# Design review: a nanobody against RuvC

The target is the crossover junction endodeoxyribonuclease RuvC from Acidobacterium capsulatum.

Target sequence: MRIFGIDCGSEITGYGIVECPDGTPRSGQPDLRLIAFGGIRPAKKLTLAERLAFVHRELLTQLAAHQPDLVAVEEVFYSVNAKSALKLGHVRGVALLAAATAGLPIAEYAPLTIKSTVTGYGLAQKEQVQFMVARLLHMPEPPEPADAADALAIAICHIHHAQTIQAQQSR

Starting nanobody, numbered sequentially along the chain: QVQLQESGGGLVQPGGSLRLSCAASGSTSSIIFMGWYRQPPGKQREWVATIATDGHTGYADSVKGRFAISRDNAKNTVYLQMNDLKPEDTAVYYCNAFENGGESWGQGTQVTVSS

Modelled complex:
């Protein structure tokens, strides 16, 4: 399976593509393969609409280039800061639109679930996530920007979830 | 199931050193990461250092250059060498093991840095 993770951010939107071969993991460890990752950073001079259009176009480009089976995103929190929540909501809406336009199914995961899956600690900070993602994907250096590492973590989280469901159904 | 036993905590002066040990027992073959976390008084538990099965190490910024994590695979033991200790390093230190089915924690060892 090939999973496209998206980390929606106000300044940078991260994406990461991870592949896992079919079948049972060896020694209980998934065989994860890094396909691609990056950050989408609209120019500061762009209006909100132009920034959203840029993010949408870049996501569609990456979806077409890598042909994933599913898009994975982080679940939305209802924040006490309404302005920040709206900014993230705009970008998240664009990410969901890109996936739907590409005809791809979407899965959502809570931040604590994503962090627990990749680090064993639900309150992990960015530096820990970057280190752990690099080890899980056999990368020589931690992924940059940190938003791309978060996107890769979301993709890894989905792969673990999908393998858990498959194992339960086989029983 | 993995069981973890920490040792090596104690009272030390600022600028001093301690070496923590964490012995792993039980079903240790599926461990992906071993590491150390700490809980300072009145604060949440925080990451300190991790060693992966491939030997790569990672550290929190607050301890880089002062702490070194290492592993003895023959003994299934992970060490944390803590040098140039500061009062801010005062905490309960927890060993952690992470595997594809979950994580295991030790009971913790107290480190106190005080003159």
């Amino acid at each position: 399976m090939r999973i496209f993770g998206i980390d929606c951010g106000s300044e940078i939107t991260g994406y990461g593509i991870v592949e896992c071969p079919d079948g049972t993991p060896r020694s209980g460890q998934p065989d994860l393969r890094l396909i691609a990752f990056g950050g989408i950073r609209p120019a500061k001079k762009l209006t909100l609409a132009e920034r959203l259009a840029f993010v949408h176009r870049e996501l569609l480009t990456q979806l077409a280039a890598h042909q994933p089976d599913l898009v994975a995103v982080e679940e939305v929190f209802y924040s006490v800061n309404a302005k920040s929540a709206l900014k993230l909501g705009h970008v998240r809406g664009v990410a969901l639109l890109a996936a739907a336009t590409a005809g791809l199914p979407i899965a959502e995961y809570a931040p604590l679930t994503i962090k627990s899956t990749v680090t064993g600690y639900g309150l992990a900070q960015k530096e820990q996530v970057q280190f752990m993602v690099a080890r899980l994907l056999h990368m020589p250096e931690p992924p940059e920007p940190a938003d791309a590492a978060d996107a890769l973590a979301i993709a890894i989280c989905h792969i673990h979830h999908a393998q858990t469901i498959q194992a339960q159904q086989s029983r | 199931q993995v069981q973890l036993q920490e040792s090596g905590g104690g009272l030390v002066q600022p600028g001093g050193s301690l070496r923590l040990s964490c012995a792993a027992s039980g079903s240790t073959s599926s461990i992906i990461f071993m590491g150390w976390y700490r809980q300072p008084p009145g604060k949440q538990r925080e990451w300190v250092a991790t060693i992966a099965t491939d030997g790569h190490t990672g550290y929190a910024d607050s301890v880089k250059g002062r702490f070194a994590i290492s592993r003895d695979n023959a003994k299934n033991t992970v060490y944390l060498q803590m040098n140039d200790l500061k009062p801010e390093d005062t905490a309960v230190y927890y060993c952690n093991a992470f595997e594809n089915g979950g994580e295991s924690w030790g009971q913790g060892t107290q480190v106190t840095v005080s003159s």

Every structure and outcome here reflects how a prediction model sees the interface, and none is a laboratory measurement.

## 1. G58L/N100D

The binder's Gly58, in CDR2, only grazes target Phe131. Asn100, in CDR3, rests against target Gly28 and hydrogen-bonds to its backbone and to target His160.

The modelled interaction gets much weaker, so the starting design remains the parent sequence. No reliable pose emerges. Leucine may crowd the interface, or aspartate may miss the hydrogen-bond donor that asparagine supplies.

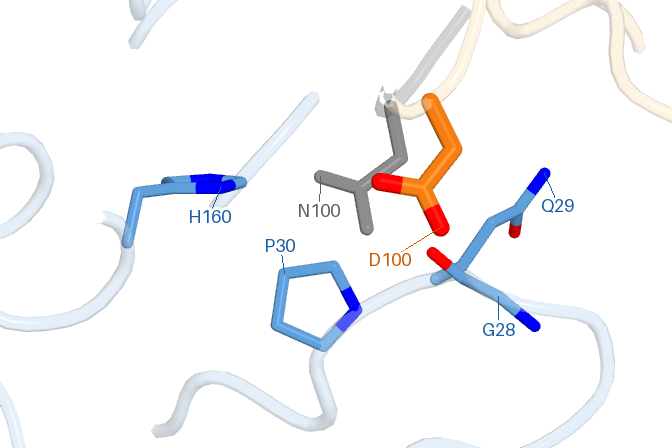
N100D overlaid on the parent pose, with the old side chain gray, the new one orange, and target Gly28, Gln29, Pro30 and His160 blue. Each close-up shows one of several predicted models, with close polar atoms joined by dashes; the text counts only contacts that most of the models share.

## 2. D54S/G58D

In CDR2, Asp54 forms a salt bridge with target Arg135, while Gly58 lies at the edge of target Phe131.

This candidate is expected to be a far weaker binder and is dropped. Its placement is uncertain. Serine cannot keep the salt bridge, and a carboxylate beside an aromatic ring may be poorly solvated, so either change could be responsible.

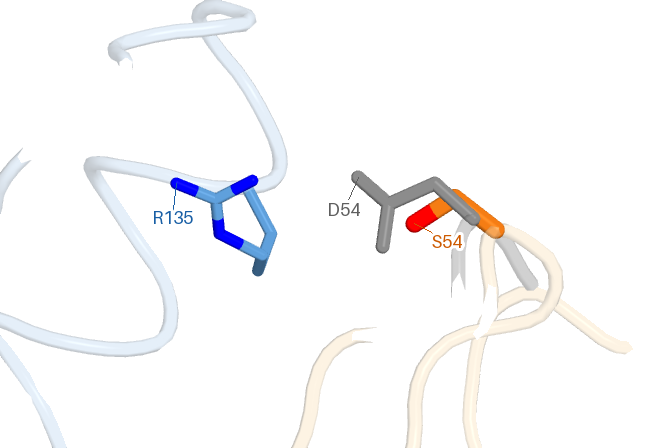
D54S overlaid on the parent pose beside target Arg135.

## 3. S30T/I32Q

Both changes fall in CDR1, where Ser30 brushes target Gln29 and Ile32 lies against target Gln29 and Leu136.

The predicted effect is positive, and this becomes the parent sequence. Thr30 makes a backbone hydrogen bond with Gln29, and Gln32 both touches and hydrogen-bonds to Gln29 while giving up Leu136. Elsewhere, binder Phe98 gains packing with target Met132 as binder Thr50 loses it, and binder Asn100 settles against target His160. A polar partner probably suits Gln29, though neither change is tested alone.

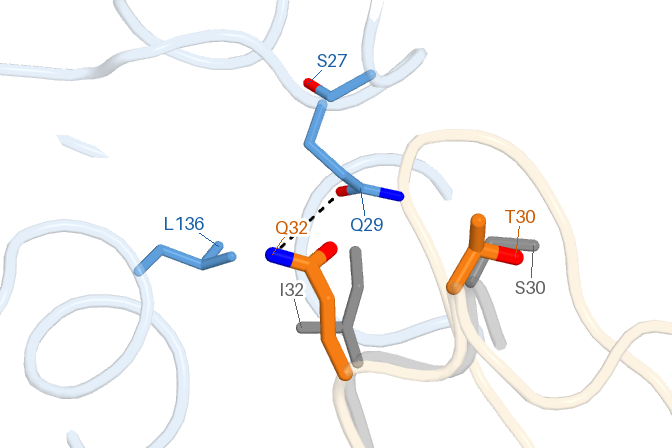
I32Q and S30T with target Ser27, Gln29 and Leu136.

## 4. G58H/N100G

Binder Gly58 has only marginal contact with target Phe131. Binder Asn100 now lies against target Gln29, Pro30 and His160, hydrogen-bonding to His160 and the Gly28 backbone.

Predicted binding is much weaker, and the parent sequence stays. The model cannot place this candidate with confidence. Glycine removes the amide and may loosen CDR3, while histidine may be too bulky at position 58.

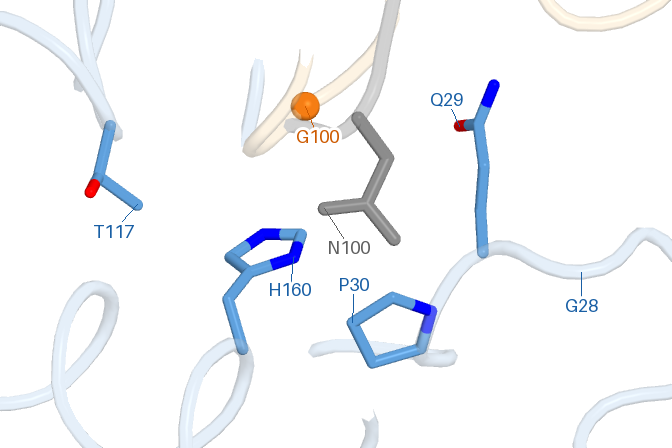
N100G with target Gly28, Gln29, Pro30, Thr117 and His160.

## 5. Q32N/F98Y

Binder Gln32 touches and hydrogen-bonds to target Gln29. Phe98, in CDR3, covers target Val118, Thr119, Gly120 and Met132.

The modelled interaction gets weaker, and neither change is kept. Asn32 retains the hydrogen bond but loses the packing, and binder Thr30 loses its bond to Gln29. Tyr98 hydrogen-bonds to the backbone of target Ser116 and Thr117 and stays on Thr119 and Gly120, but leaves Val118 and Met132. The new polar contacts apparently do not repay these losses.

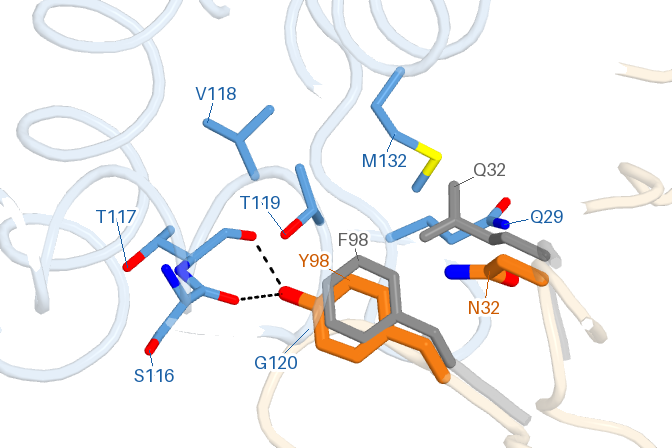
F98Y and Q32N with target Gln29, Ser116 through Gly120, and Met132.

## 6. T50V/A52G

These CDR2 positions face a target helix, with binder Thr50 against its Phe131 and binder Ala52 against its Arg135.

The predicted effect is strongly negative, and the candidate is set aside. There is no dependable pose to inspect. Valine removes a hydroxyl and glycine a methyl group, which could disturb local hydrogen bonding, packing or loop shape.

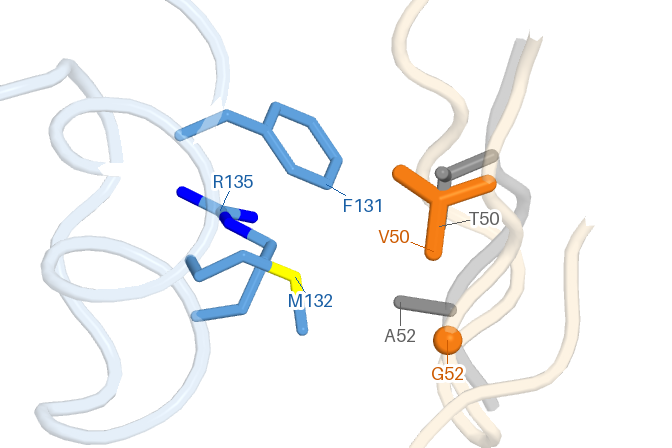
T50V and A52G with target Phe131, Met132 and Arg135.

## 7. A52R/E103G

Binder Ala52 sits against target Arg135, and Glu103, in CDR3, against target Gly120.

A far weaker binder is expected, so the parent sequence stands. The binding geometry is unresolved. An arginine at position 52 would plausibly repel Arg135, although lost packing or added flexibility at position 103 may also matter.

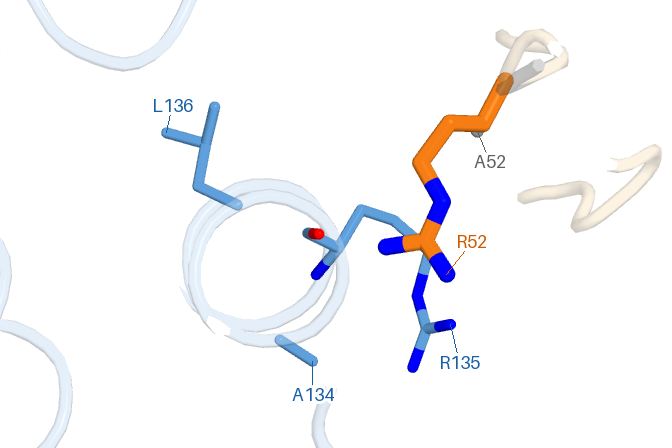
A52R overlaid on the parent pose near target Ala134, Arg135 and Leu136.

## 8. F33I/F98V

Phe33, in CDR1, presses against target Met132, Arg135 and Leu136. Binder Phe98 also reaches Met132, along with target Val118 through Gly120.

The modelled interaction becomes much weaker, and the changes are discarded. No convincing pose remains. Both replacements are hydrophobic, which suggests that smaller, branched side chains cannot fill the space of one or both rings.

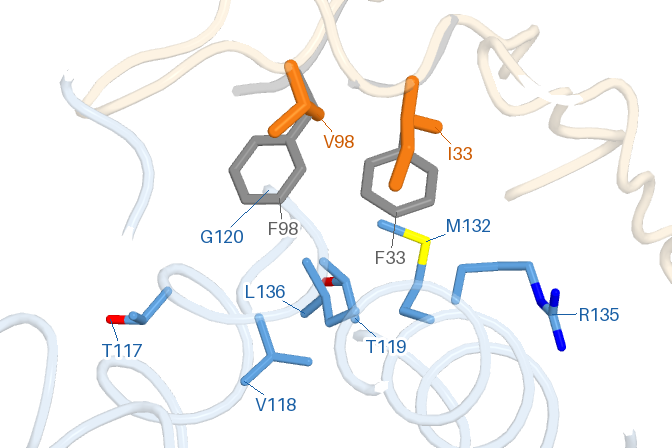
F98V and F33I overlaid on the parent pose with target Thr117 through Gly120, Met132, Arg135 and Leu136.

## 9. F33H/F98Y

The same binder rings change: Phe33, on target Met132, Arg135 and Leu136, and Phe98, on target Val118 through Gly120 and Met132.

The pair has a large negative predicted effect and is not adopted. The model settles on no clear arrangement. F98Y accompanies a milder loss in candidate 5, hinting that polar histidine suits the Met132 and Leu136 surface poorly, but the comparison does not isolate it.

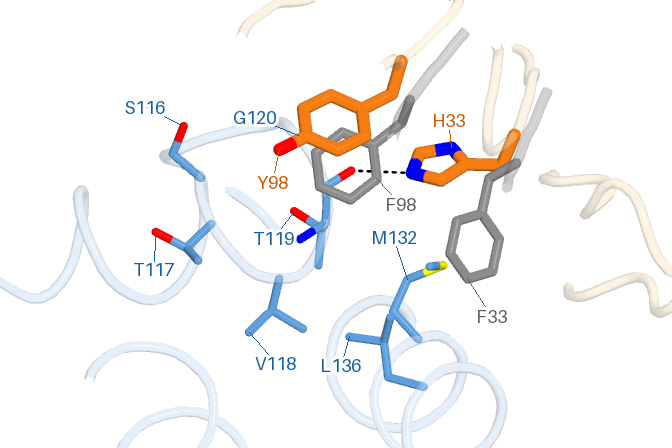
F98Y and F33H with target Ser116 through Gly120, Met132 and Leu136.

## 10. Q32N/A52F

Binder Gln32 lies along target Gln29 and hydrogen-bonds to it, while binder Ala52 meets target Arg135.

This candidate is expected to bind far more weakly and goes no further. Its contacts cannot be read reliably. Since Q32N also appears in the less damaging candidate 5, crowding of Arg135 by the rigid phenyl ring is a reasonable suspicion.

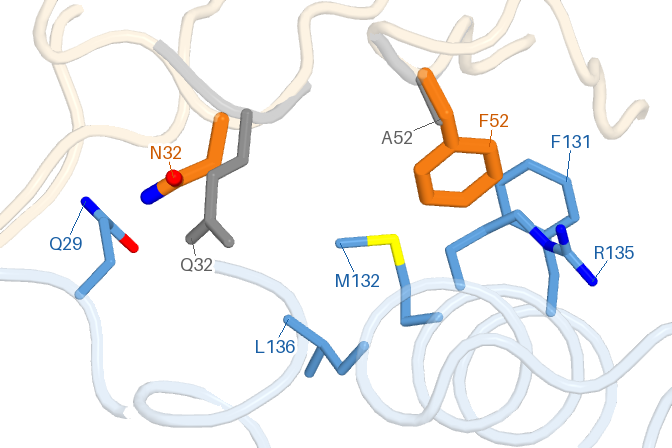
A52F and Q32N overlaid on the parent pose with target Gln29, Phe131, Met132, Arg135 and Leu136.

## 11. T57S/F98W

Thr57, in CDR2, skims target Phe131. Binder Phe98 fits against target Val118 through Gly120 and Met132.

The modelled interaction weakens sharply, leaving the parent sequence in place. No trustworthy pose is found. Tryptophan may be too large for the site, though an effect of serine on CDR2 cannot be excluded.

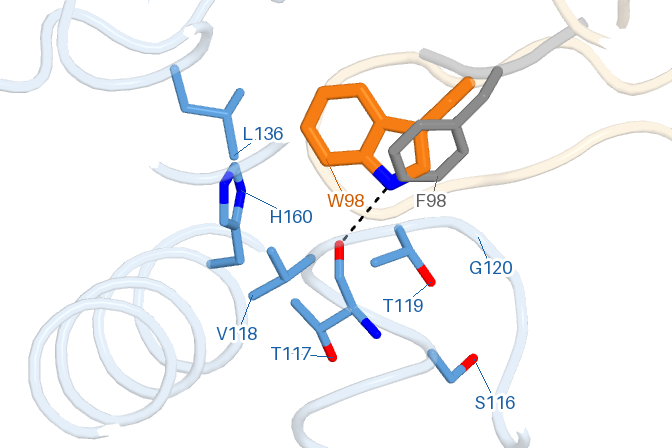
F98W with target Ser116 through Gly120, Leu136 and His160.

## 12. F33M/H56F

Binder Phe33 contacts target Met132, Arg135 and Leu136. His56, in CDR2, leans on target Phe131 and Arg135 and hydrogen-bonds to the latter.

Here the predicted effect is strongly negative, and neither change carries forward. The complex is poorly defined. Phenylalanine cannot reproduce the histidine's hydrogen bond, and flexible methionine may be a poor substitute for a flat ring.

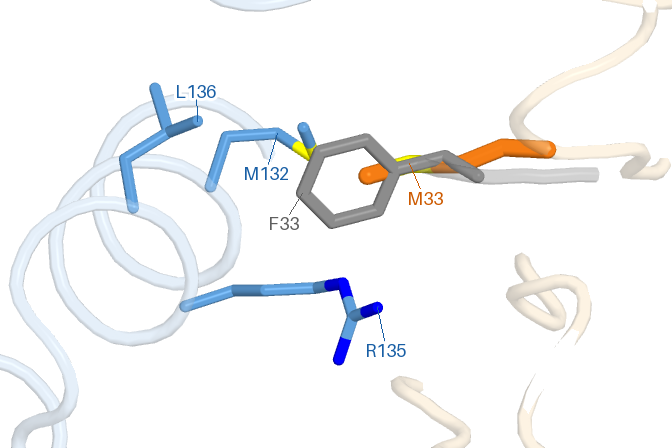
F33M with target Met132, Arg135 and Leu136.

## 13. A52E/Y59F

Within CDR2, Ala52 touches target Arg135, and Tyr59 just reaches target Glu127.

The modelled interaction gets stronger, and both changes enter the parent sequence. Glu52 keeps the packing against Arg135 and adds a salt bridge, while Phe59 has no consistent target contact. Binder Tyr37 gains packing with target Gln128, binder Trp47 with target Phe131, and binder Asp61 gains a backbone hydrogen bond with target Glu127. Binder Thr30 loses its bond to target Gln29. Charge pairing is a likely contributor, and one that glycine, arginine and phenylalanine cannot offer here, but Y59F may help indirectly.

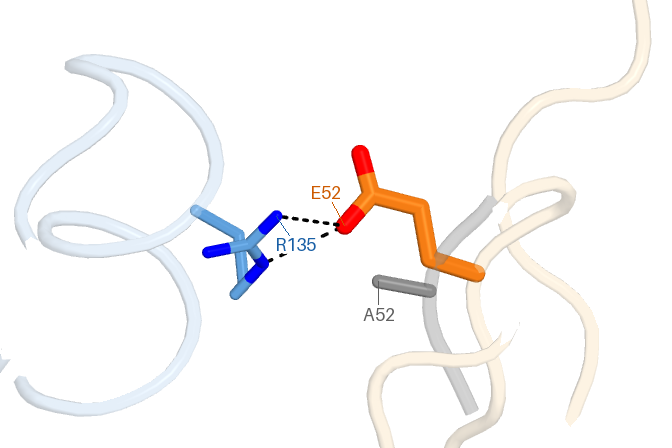
A52E with target Arg135.

## 14. G101D/E103S

In CDR3, Gly101 lightly touches target Thr117 and His160, and Glu103 now only grazes target Gly120.

The candidate is expected to be a stronger binder and becomes the parent sequence. Ser103 sits against Gly120 and hydrogen-bonds to its backbone, whereas Asp101 makes no lasting target contact. A short hydroxyl side chain may fit this target loop better than a long acid, although Asp101 could also influence the shape of CDR3.

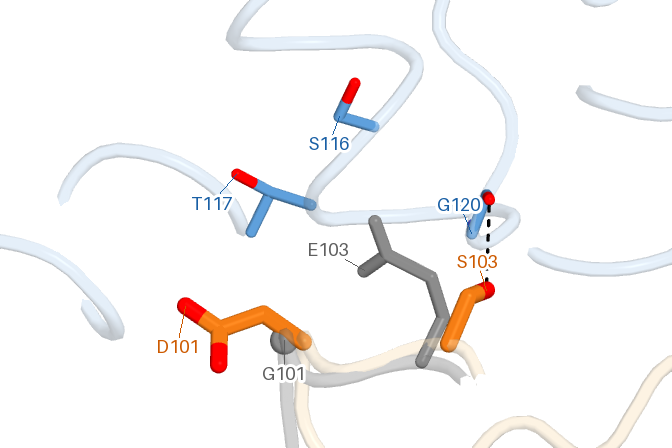
E103S and G101D with target Ser116, Thr117 and Gly120.

## 15. F33I/G58A

Binder Phe33 still covers target Met132, Arg135 and Leu136, and binder Gly58 scarcely meets target Phe131.

The modelled interaction gets far weaker, so the parent sequence is retained. The pose is too uncertain to interpret. Losing the ring may leave a gap, or even a methyl group may be too much at position 58.

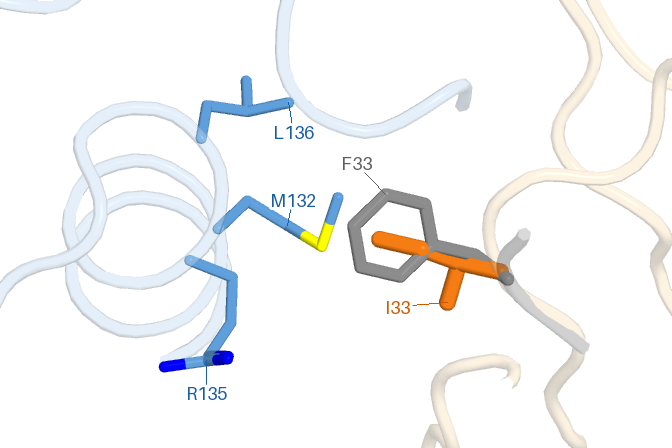
F33I overlaid on the parent pose with target Met132, Arg135 and Leu136.

## The resulting design and what the target wants

Candidate 14 is the best overall. It carries S30T/I32Q/A52E/Y59F/G101D/E103S, has a confidently modelled interface, and is expected to be a much stronger binder than the starting design.

Final sequence: QVQLQESGGGLVQPGGSLRLSCAASGSTSTIQFMGWYRQPPGKQREWVATIETDGHTGFADSVKGRFAISRDNAKNTVYLQMNDLKPEDTAVYYCNAFENDGSSWGQGTQVTVSS

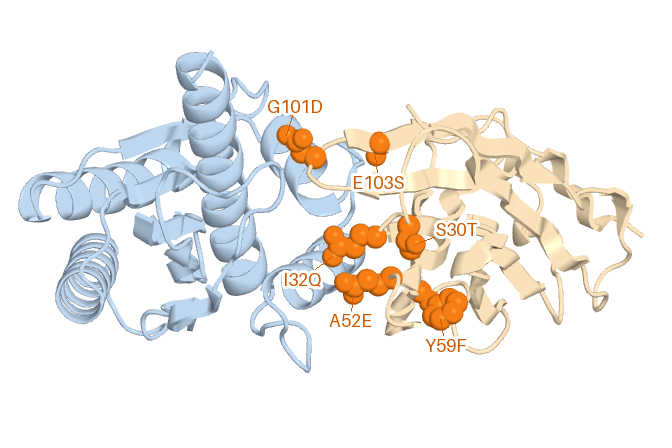
The final complex, with the target pale blue, the binder pale orange and side chains that differ from the start as orange spheres.

The predictions favor phenylalanine at binder positions 33 and 98, both touching target Met132. Every candidate replacing either fares worse, though always alongside another change. Around target Arg135 they favor acidic Glu52 and Asp54 and a hydrogen-bonding His56, with binder Thr50 against target Phe131. A small polar residue, Ser103, appears to suit the backbone of target Gly120.

The unchanged framework also carries the modelled interface. Binder Tyr37, Arg45 and Trp105 meet target Tyr121, and Tyr37 hydrogen-bonds to target Gln128. Binder Trp47 spans target Glu127, Gln128 and Phe131, while binder Asp61 makes a backbone hydrogen bond with Glu127 despite their like charges. Binder Gln32 and Asn100 are reasonable to keep, although neither is among the final design's main contacts.

With the caution that all changes come in pairs, the predictions argue against glycine, a positive charge or an aromatic ring at binder position 52, against removing the polar partners of target Arg135, and against replacing binder Gly58 with anything larger.